Interviewer: A tyrosine sits on a strand of our target, the plasmid stabilization system protein ParE from Cyclobacteriaceae, facing the CDR2 loop of a nanobody. Both chains are numbered sequentially, without an antibody numbering scheme.

The target is: MDERVIWTDEAEDQFFNVLDYWKNRTQSYSYPIKIKEELDQRILFILENPLIGKESEIPGVRSLNFLKYFKIIYGIYKGQLVILNFWDMRQDPEGNPFS

The starting binder is: QVQLVESGGGLVQAGGSLRLSCAASGSIKRVISIGWYRQAPGKQRELVAAIVLIDSPYYADSVKGRFTISRDNAKNTVYLQMNSLKPGDTAVYYCNLHKGASGGIVTYWGQGTQVTVSS

The predicted pose of the binder on its target:
């Protein structure tokens, strides 16, 4: 991943779990690759335009949706982009620790 | 669920100090921020101080230089050291925690602890 980007351990786990879910459900890497590629594009947009995402009630914390169903929650910390959460808004598997 | 328990409030003369504590328990993964709001009678609740992102402190202008927020991750406890207290700091102080969840950000509140600053 881009060295200007820091993922919290939980956000990184969320991301890979979503990719694994869709790989298993579709029996293909096609959609997981698309998710990764679109996320990378959005991360580049944020790095170029830090104010592009929607502000939250928390100072310095923003969110951005992509591919209709995915959301990242992030902020800027010491010049680096920190990804705090990653969500697939279609999925609520069994009271999954996403909540 | 997240549970937040505040302590350390009380009555203090102007110029004095108090240290508030907030112990967090329950499902405390995906925390985005933890900190303190306050509400005086008849006024809106206002953000006082918070630790946001990894460890970035935030302070309201009215308390900068007088209040210090800190965190003990081993105890899941956040502290607010309040120095040079003024009568205008009199309020109920609430611990508050924001965490990520499906569809956005979820907020939890403690029950509050009273701080009264007499002149």
């Amino acid at each position: 991943m881009d060295e200007r980007v820091i993922w919290t351990d939980e956000a990184e786990d969320q991301f890979f779990n979503v990719l694994d879910y869709w790989k298993n459900r579709t029996q293909s890497y096609s959609y997981p690759i698309k998710i990764k590629e679109e996320l990378d594009q959005r991360i580049l947009f944020i790095l170029e335009n830090p104010l592009i995402g929607k502000e939250s009630e928390i100072p310095g914390v923003r969110s951005l949706n992509f591919l209709k169903y995915f959301k990242i929650i992030y902020g800027i910390y010491k010049g680096q982009l920190v990804i705090l959460n990653f969500w697939d808004m279609r999925q609520d598997p069994e009271g999954n620790p996403f909540s | 669920q997240v549970q937040l328990v505040e302590s350390g409030g009380g009555l203090v003369q102007a110029g004095g100090s108090l240290r508030l504590s907030c112990a967090a328990s329950g499902s405390i993964k995906r925390v985005i921020s933890i900190g303190w709001y306050r509400q005086a009678p008849g006024k809106q609740r206002e953000l006082v101080a918070a630790i946001v992102l990894i460890d970035s402190p935030y302070y309201a202008d009215s308390v900068k230089g007088r209040f210090t927020i800190s965190r003990d991750n081993a105890k899941n406890t956040v502290y607010l050291q309040m120095n040079s207290l003024k009568p205008g700091d009199t309020a109920v102080y609430y611990c508050n925690l924001h965490k990520g969840a499906s569809g956005g950000i979820v907020t939890y509140w403690g029950q509050g602890t009273q701080v009264t600053v007499s002149s």

What kind of evidence do we have?

Designer: Every structure and binding effect here is computed, and none is measured. Each round mutates the binder and compares it with the baseline, the best design so far.

Interviewer: In CDR2, Ile54 rests against that tyrosine, the target's Tyr77, and against Val82. Is Ile54→Glu neutral for binding?

Designer: No, it is predicted to be detrimental, and the baseline stays. No reliable pose emerges, but a carboxylate is probably a poor substitute for a hydrocarbon against these side chains.

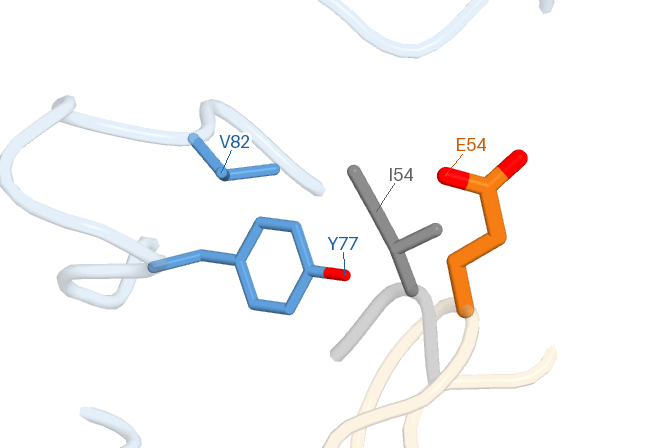
Ile54→Glu is overlaid on the earlier pose near target Tyr77 and Val82, with the old side chain gray, the new one orange and target residues blue. Dashes in these pictures mark polar contacts in a single prediction; a bond that most other predictions lack is treated as absent in the text.

Interviewer: Gly104 in CDR3 only grazes the target's Lys71, Ile73 and Trp87. With Gly104→Glu as the sole difference, would binding stay the same?

Designer: Yes, about the same in the prediction, so it isn't kept. The glutamate merely brushes Lys71 and Ile73, forming no salt bridge. Elsewhere, the binder's Gly103 gains a backbone hydrogen bond to target Asn85, while its Asp55 leaves Tyr77. Such small changes may cancel out.

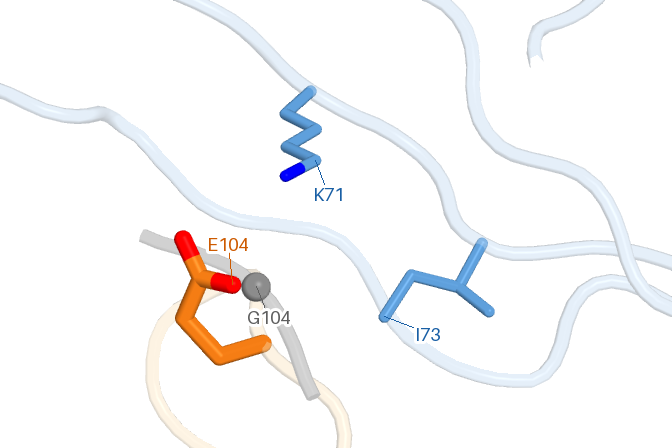
Gly104→Glu is shown with target Lys71 and Ile73.

Interviewer: Tyr58 in CDR2 lies against the target's Pro59. Gain, loss or no change from Tyr58→Arg?

Designer: A predicted loss, with no dependable pose. Aromatic rings stack well on proline, and a flexible, charged arginine likely can't replace that fit.

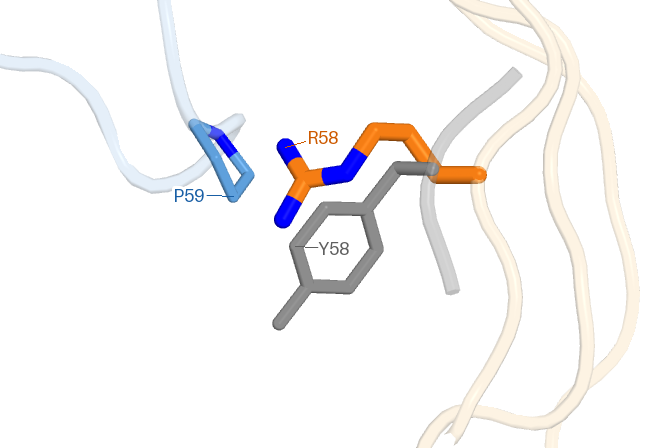
Tyr58→Arg is shown with target Pro59.

Interviewer: Ser33 in CDR1 just reaches the target's Ile58. What does Ser33→Asp do to affinity?

Designer: It reduces the predicted affinity, and the pose is uncertain. Aspartate is larger and charged, and either could be awkward beside a nonpolar isoleucine.

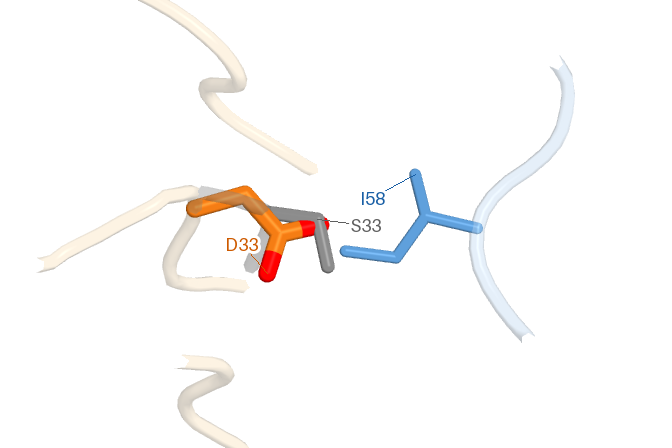
Ser33→Asp is shown with target Ile58.

Interviewer: Gly100 in CDR3 skims the target's Asn85 and Trp87. Does Gly100→Leu make the binder less sticky?

Designer: No, it is predicted to be far stickier, and this becomes the baseline. The pose shifts, the leucine packs against target Leu84, and the binder's Ser33 settles onto Ile58. Leucine probably covers hydrophobic surface that glycine leaves bare, though the shift may contribute too.

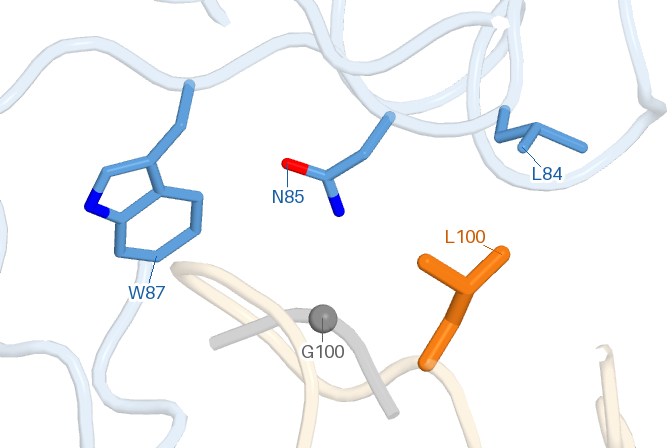
Gly100→Leu is shown with target Leu84, Asn85 and Trp87.

Interviewer: This round combines Ile32→Val in CDR1 with Leu53→Phe and Tyr58→Arg in CDR2. On the target, Ile32 touches Ile58; Leu53 touches Gly75, Tyr77 and Leu84; and Tyr58 touches Pro59. Is the combination neutral?

Designer: No, it is predicted to be very detrimental, with no trustworthy pose. Tyr58→Arg is a suspect because it hurts on its own, but the three effects can't be separated.

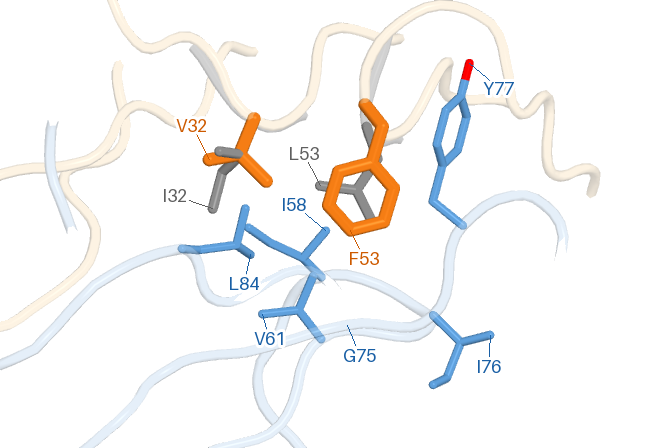
Leu53→Phe and Ile32→Val are shown with target Ile58, Val61, Gly75, Tyr77 and Leu84.

Interviewer: The binder's Ser33 now packs against target Ile58. Would binding hold steady with only Ser33→Thr?

Designer: No, predicted binding falls sharply, and no convincing pose is found. Threonine adds just a methyl group, branching close to the backbone. Together with the aspartate result, that suggests there is little room here.

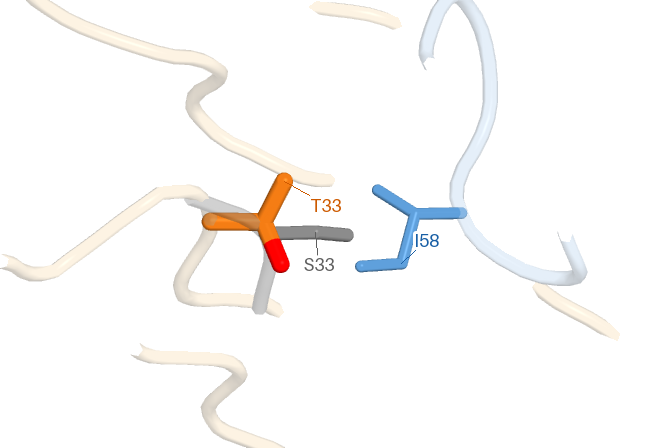
Ser33→Thr is shown with target Ile58.

Interviewer: Ile54→Glu comes up again, now with Leu100 in the binder and Ile54 resting on target Tyr77. Gain, loss or no change?

Designer: A predicted loss again. This time there is a pose, in which the glutamate hardly reaches Tyr77. The binder's Arg30 gains a salt bridge to target Glu10, and its His98 packs against Glu57, but apparently these don't make up for the lost packing.

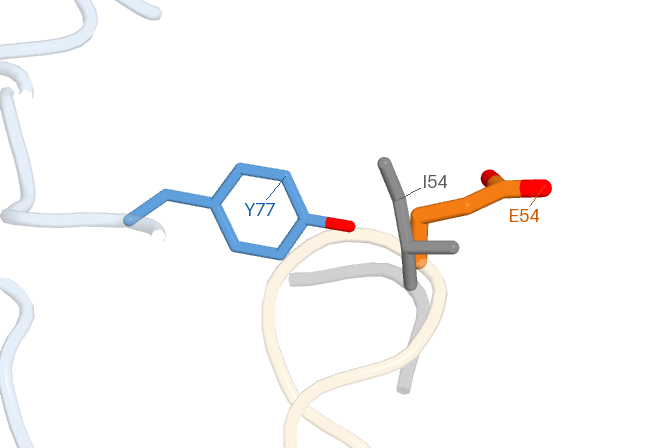
Ile54→Glu is shown with target Tyr77.

Interviewer: Now take Leu53→Phe, Ile54→Glu and, in CDR3, Ser102→Gly. Leu53 lies on the target's Gly75, Tyr77 and Leu84, Ile54 on Tyr77, and Ser102 on Trp87. What do they do to affinity?

Designer: They raise the predicted affinity, and all three enter the baseline. Phe53 spreads across the target's Thr8, Tyr77, Val82 and Leu84, while Glu54 has no lasting contact. The Gly102 backbone hydrogen-bonds to target Asn85. The binder's Arg30 also bonds to Asn85, its Leu100 moves from Leu84 to Asn85, and its Val52 meets Tyr77 as its Asp55 lets go.

Since Ile54→Glu hurts alone, the other mutations may outweigh it or change its surroundings. None can take individual credit.

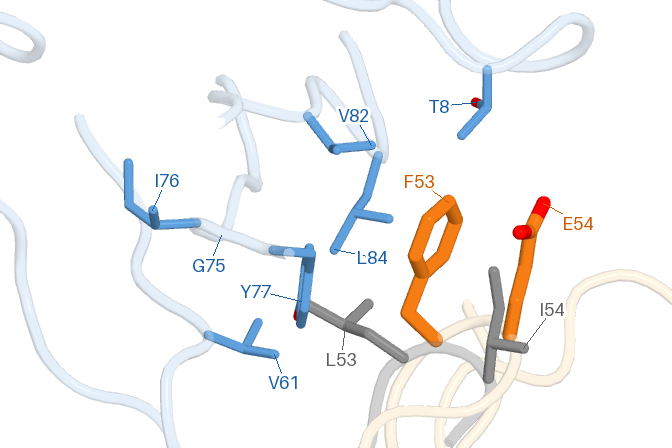
Leu53→Phe and Ile54→Glu are shown with target Thr8, Tyr77, Val82 and Leu84.

Interviewer: In this baseline, the binder's Ser33 still sits against target Ile58. Does Ser33→Thr make it less sticky here?

Designer: Yes, much less sticky by prediction, again without a reliable pose. The apparent crowding seems to persist despite the changes in the other loops.

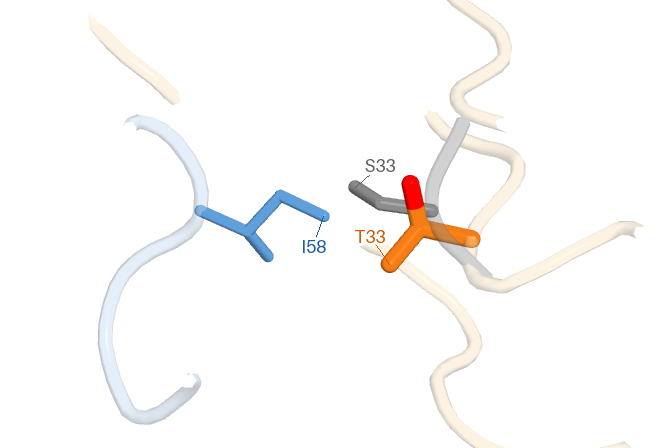
Ser33→Thr is shown beside target Ile58.

Interviewer: The binder's Gly102 has that backbone bond to target Asn85. Is Gly102→Ile neutral?

Designer: No, it is predicted to be strongly detrimental. Isoleucine packs against target Trp87, but the backbone bond goes and the pose shifts. The binder's Arg30 loses Asn85 and its Ser33 loses Ile58, although Phe53 and Asp55 pick up contacts. A bulky, branched residue probably keeps the loop from lying as it does with glycine.

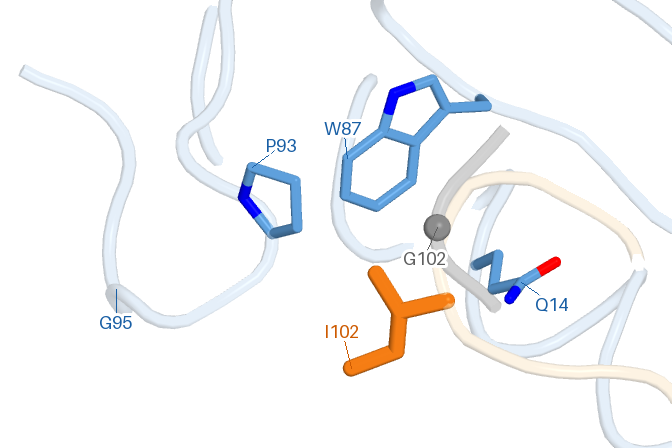
Gly102→Ile is shown with target Gln14, Trp87 and Pro93.

Interviewer: The binder's Gly104 lightly touches target Lys71 and Ile73. With Gly104→Lys alone, would binding be unchanged?

Designer: No, it is expected to decrease. The lysine finds no stable partner, so the contacts explain little. Repulsion from Lys71 is possible, and would fit with glutamate being tolerated earlier.

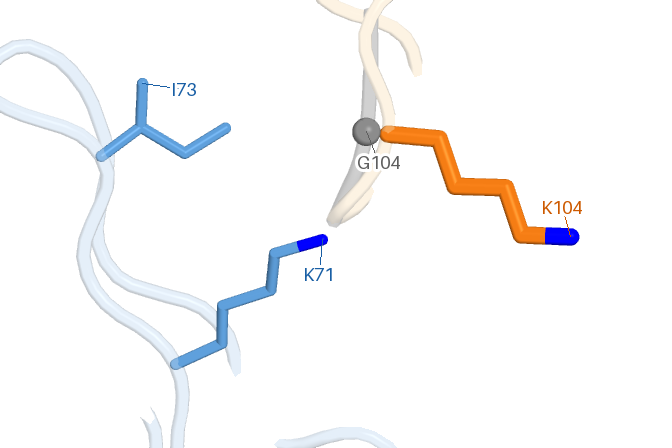
Gly104→Lys is shown with target Lys71 and Ile73.

Interviewer: Consider Ser33→Ala, Asp55→Leu and Leu100→Ile together. Ser33 touches the target's Ile58, Asp55 in CDR2 forms a salt bridge with its Lys78, and Leu100 touches its Asn85. Gain, loss or no change?

Designer: A predicted loss. Ala33 and Ile100 keep the same partners, while Leu55 trades the salt bridge for packing on Tyr77. The binder's Val52 and Phe53 both lose Tyr77. That exchange may be unfavorable, but no single mutation can be blamed.

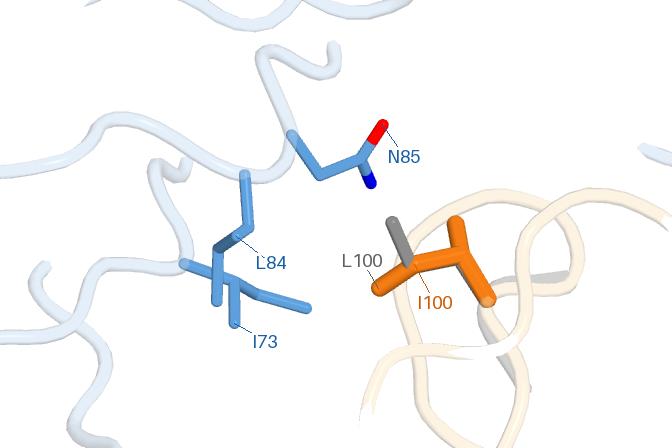
Leu100→Ile is shown with target Ile73, Leu84 and Asn85.

Interviewer: Gly103 in CDR3 makes a backbone hydrogen bond to target Lys71. What does Gly103→His do to affinity?

Designer: It greatly reduces the predicted affinity. Histidine packs against the target's Trp87 and Pro93 and hydrogen-bonds to the proline's backbone, but the Lys71 bond disappears. Despite some gains elsewhere, the binder's Arg30 also loses Asn85, Val52 loses Tyr77, and Phe53 loses Val82. As at position 102, a large side chain seems to disturb more than it adds.

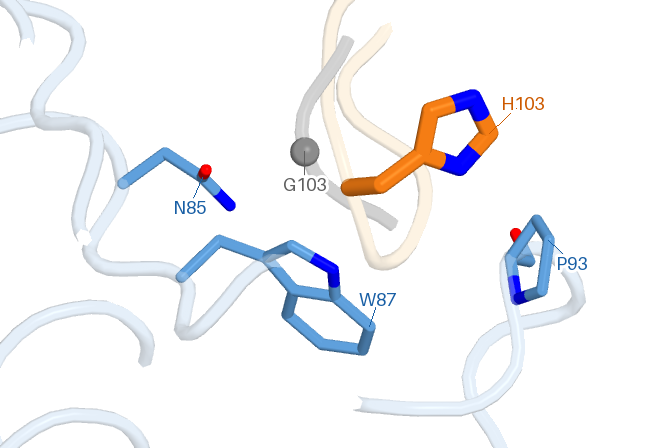
Gly103→His is shown with target Asn85, Trp87 and Pro93.

Interviewer: The binder's Asp55 still pairs with target Lys78. Does Asp55→Trp make it less sticky?

Designer: No, it is predicted to be stickier, and it joins the baseline. Tryptophan lies across the target's Gly60, Val61, Gly75, Ile76 and Tyr77. The binder's Ser56 switches from packing on Tyr77 to hydrogen-bonding with it, and Leu100 reaches target Ile73, though Val52 and Phe53 leave Tyr77.

The glycines probably leave room for a broad, flat ring, whose burial outweighs the salt bridge. Leucine at this position, with its accompanying mutations, reaches only Tyr77.

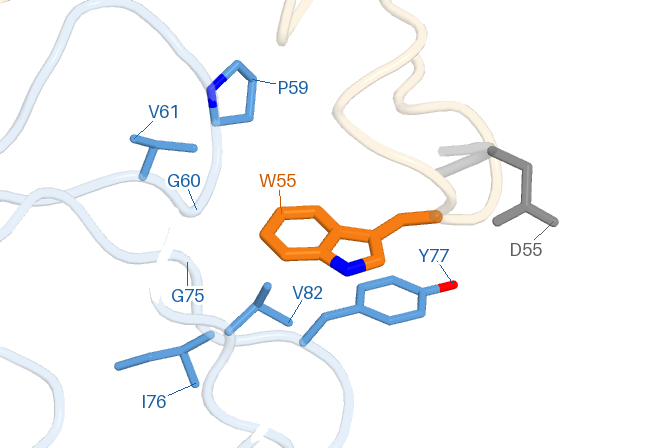
Asp55→Trp is shown with target Gly60, Val61, Gly75, Ile76 and Tyr77.

Interviewer: Ser56 in CDR2 now has those hydrogen bonds to target Tyr77, including through the backbone. Is Ser56→Phe neutral?

Designer: No, it is predicted to be detrimental. Phenylalanine packs against Tyr77, but the hydrogen bonds vanish, and the binder's Trp55 loses target Gly60, Val61 and Ile76. The added ring likely pushes its neighbor out of place.

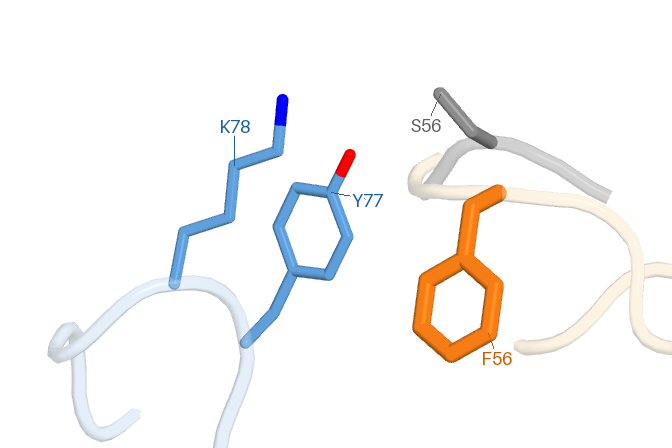
Ser56→Phe is shown with target Tyr77 and Lys78.

Interviewer: Which design comes out best overall?

Designer: The one carrying Leu53→Phe, Ile54→Glu, Asp55→Trp, Gly100→Leu and Ser102→Gly. It is predicted to bind far better than the start, and its modelled interface is confident.

Its sequence is: QVQLVESGGGLVQAGGSLRLSCAASGSIKRVISIGWYRQAPGKQRELVAAIVFEWSPYYADSVKGRFTISRDNAKNTVYLQMNSLKPGDTAVYYCNLHKLAGGGIVTYWGQGTQVTVSS

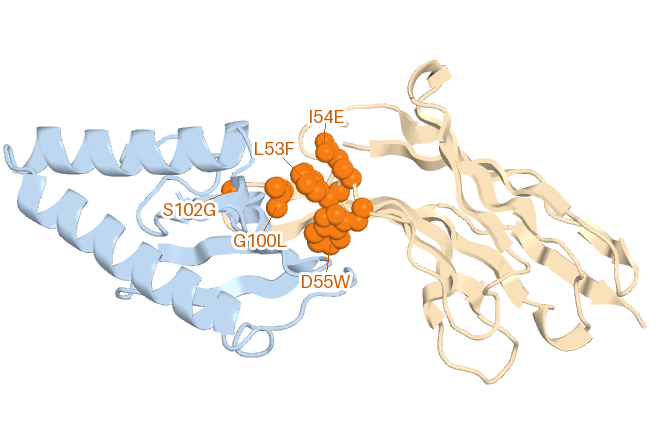
The final complex shows the target in pale blue and the binder in pale orange, with side chains that differ from the start as orange spheres.

Interviewer: So what does this target want from a binder?

Designer: The predictions favor hydrophobic coverage of its strands and the neighboring loop. That means leucine at binder position 100 against target Ile73, Leu84 and Asn85, and tryptophan at 55 between target Val61 and Tyr77. Phe53 covers target Val82 and Leu84, though its benefit is never isolated. Binder Tyr58 and framework Leu47 rest on target Pro59, while binder Ile32, Val52, His98 and Ile105 surround target Ile58.

They also favor small residues among the large ones: serine at binder positions 33 and 56, and glycine at 102 and 103, whose backbones bond to target Asn85 and Lys71. The binder's Arg30 adds a salt bridge to target Glu10.

In the binder, they argue against threonine or aspartate at 33, bulk at 56, 102 or 103, arginine at 58, lysine at 104, and glutamate at 54 as a lone change. A new contact seems to help only when it costs less than it adds to the surrounding fit.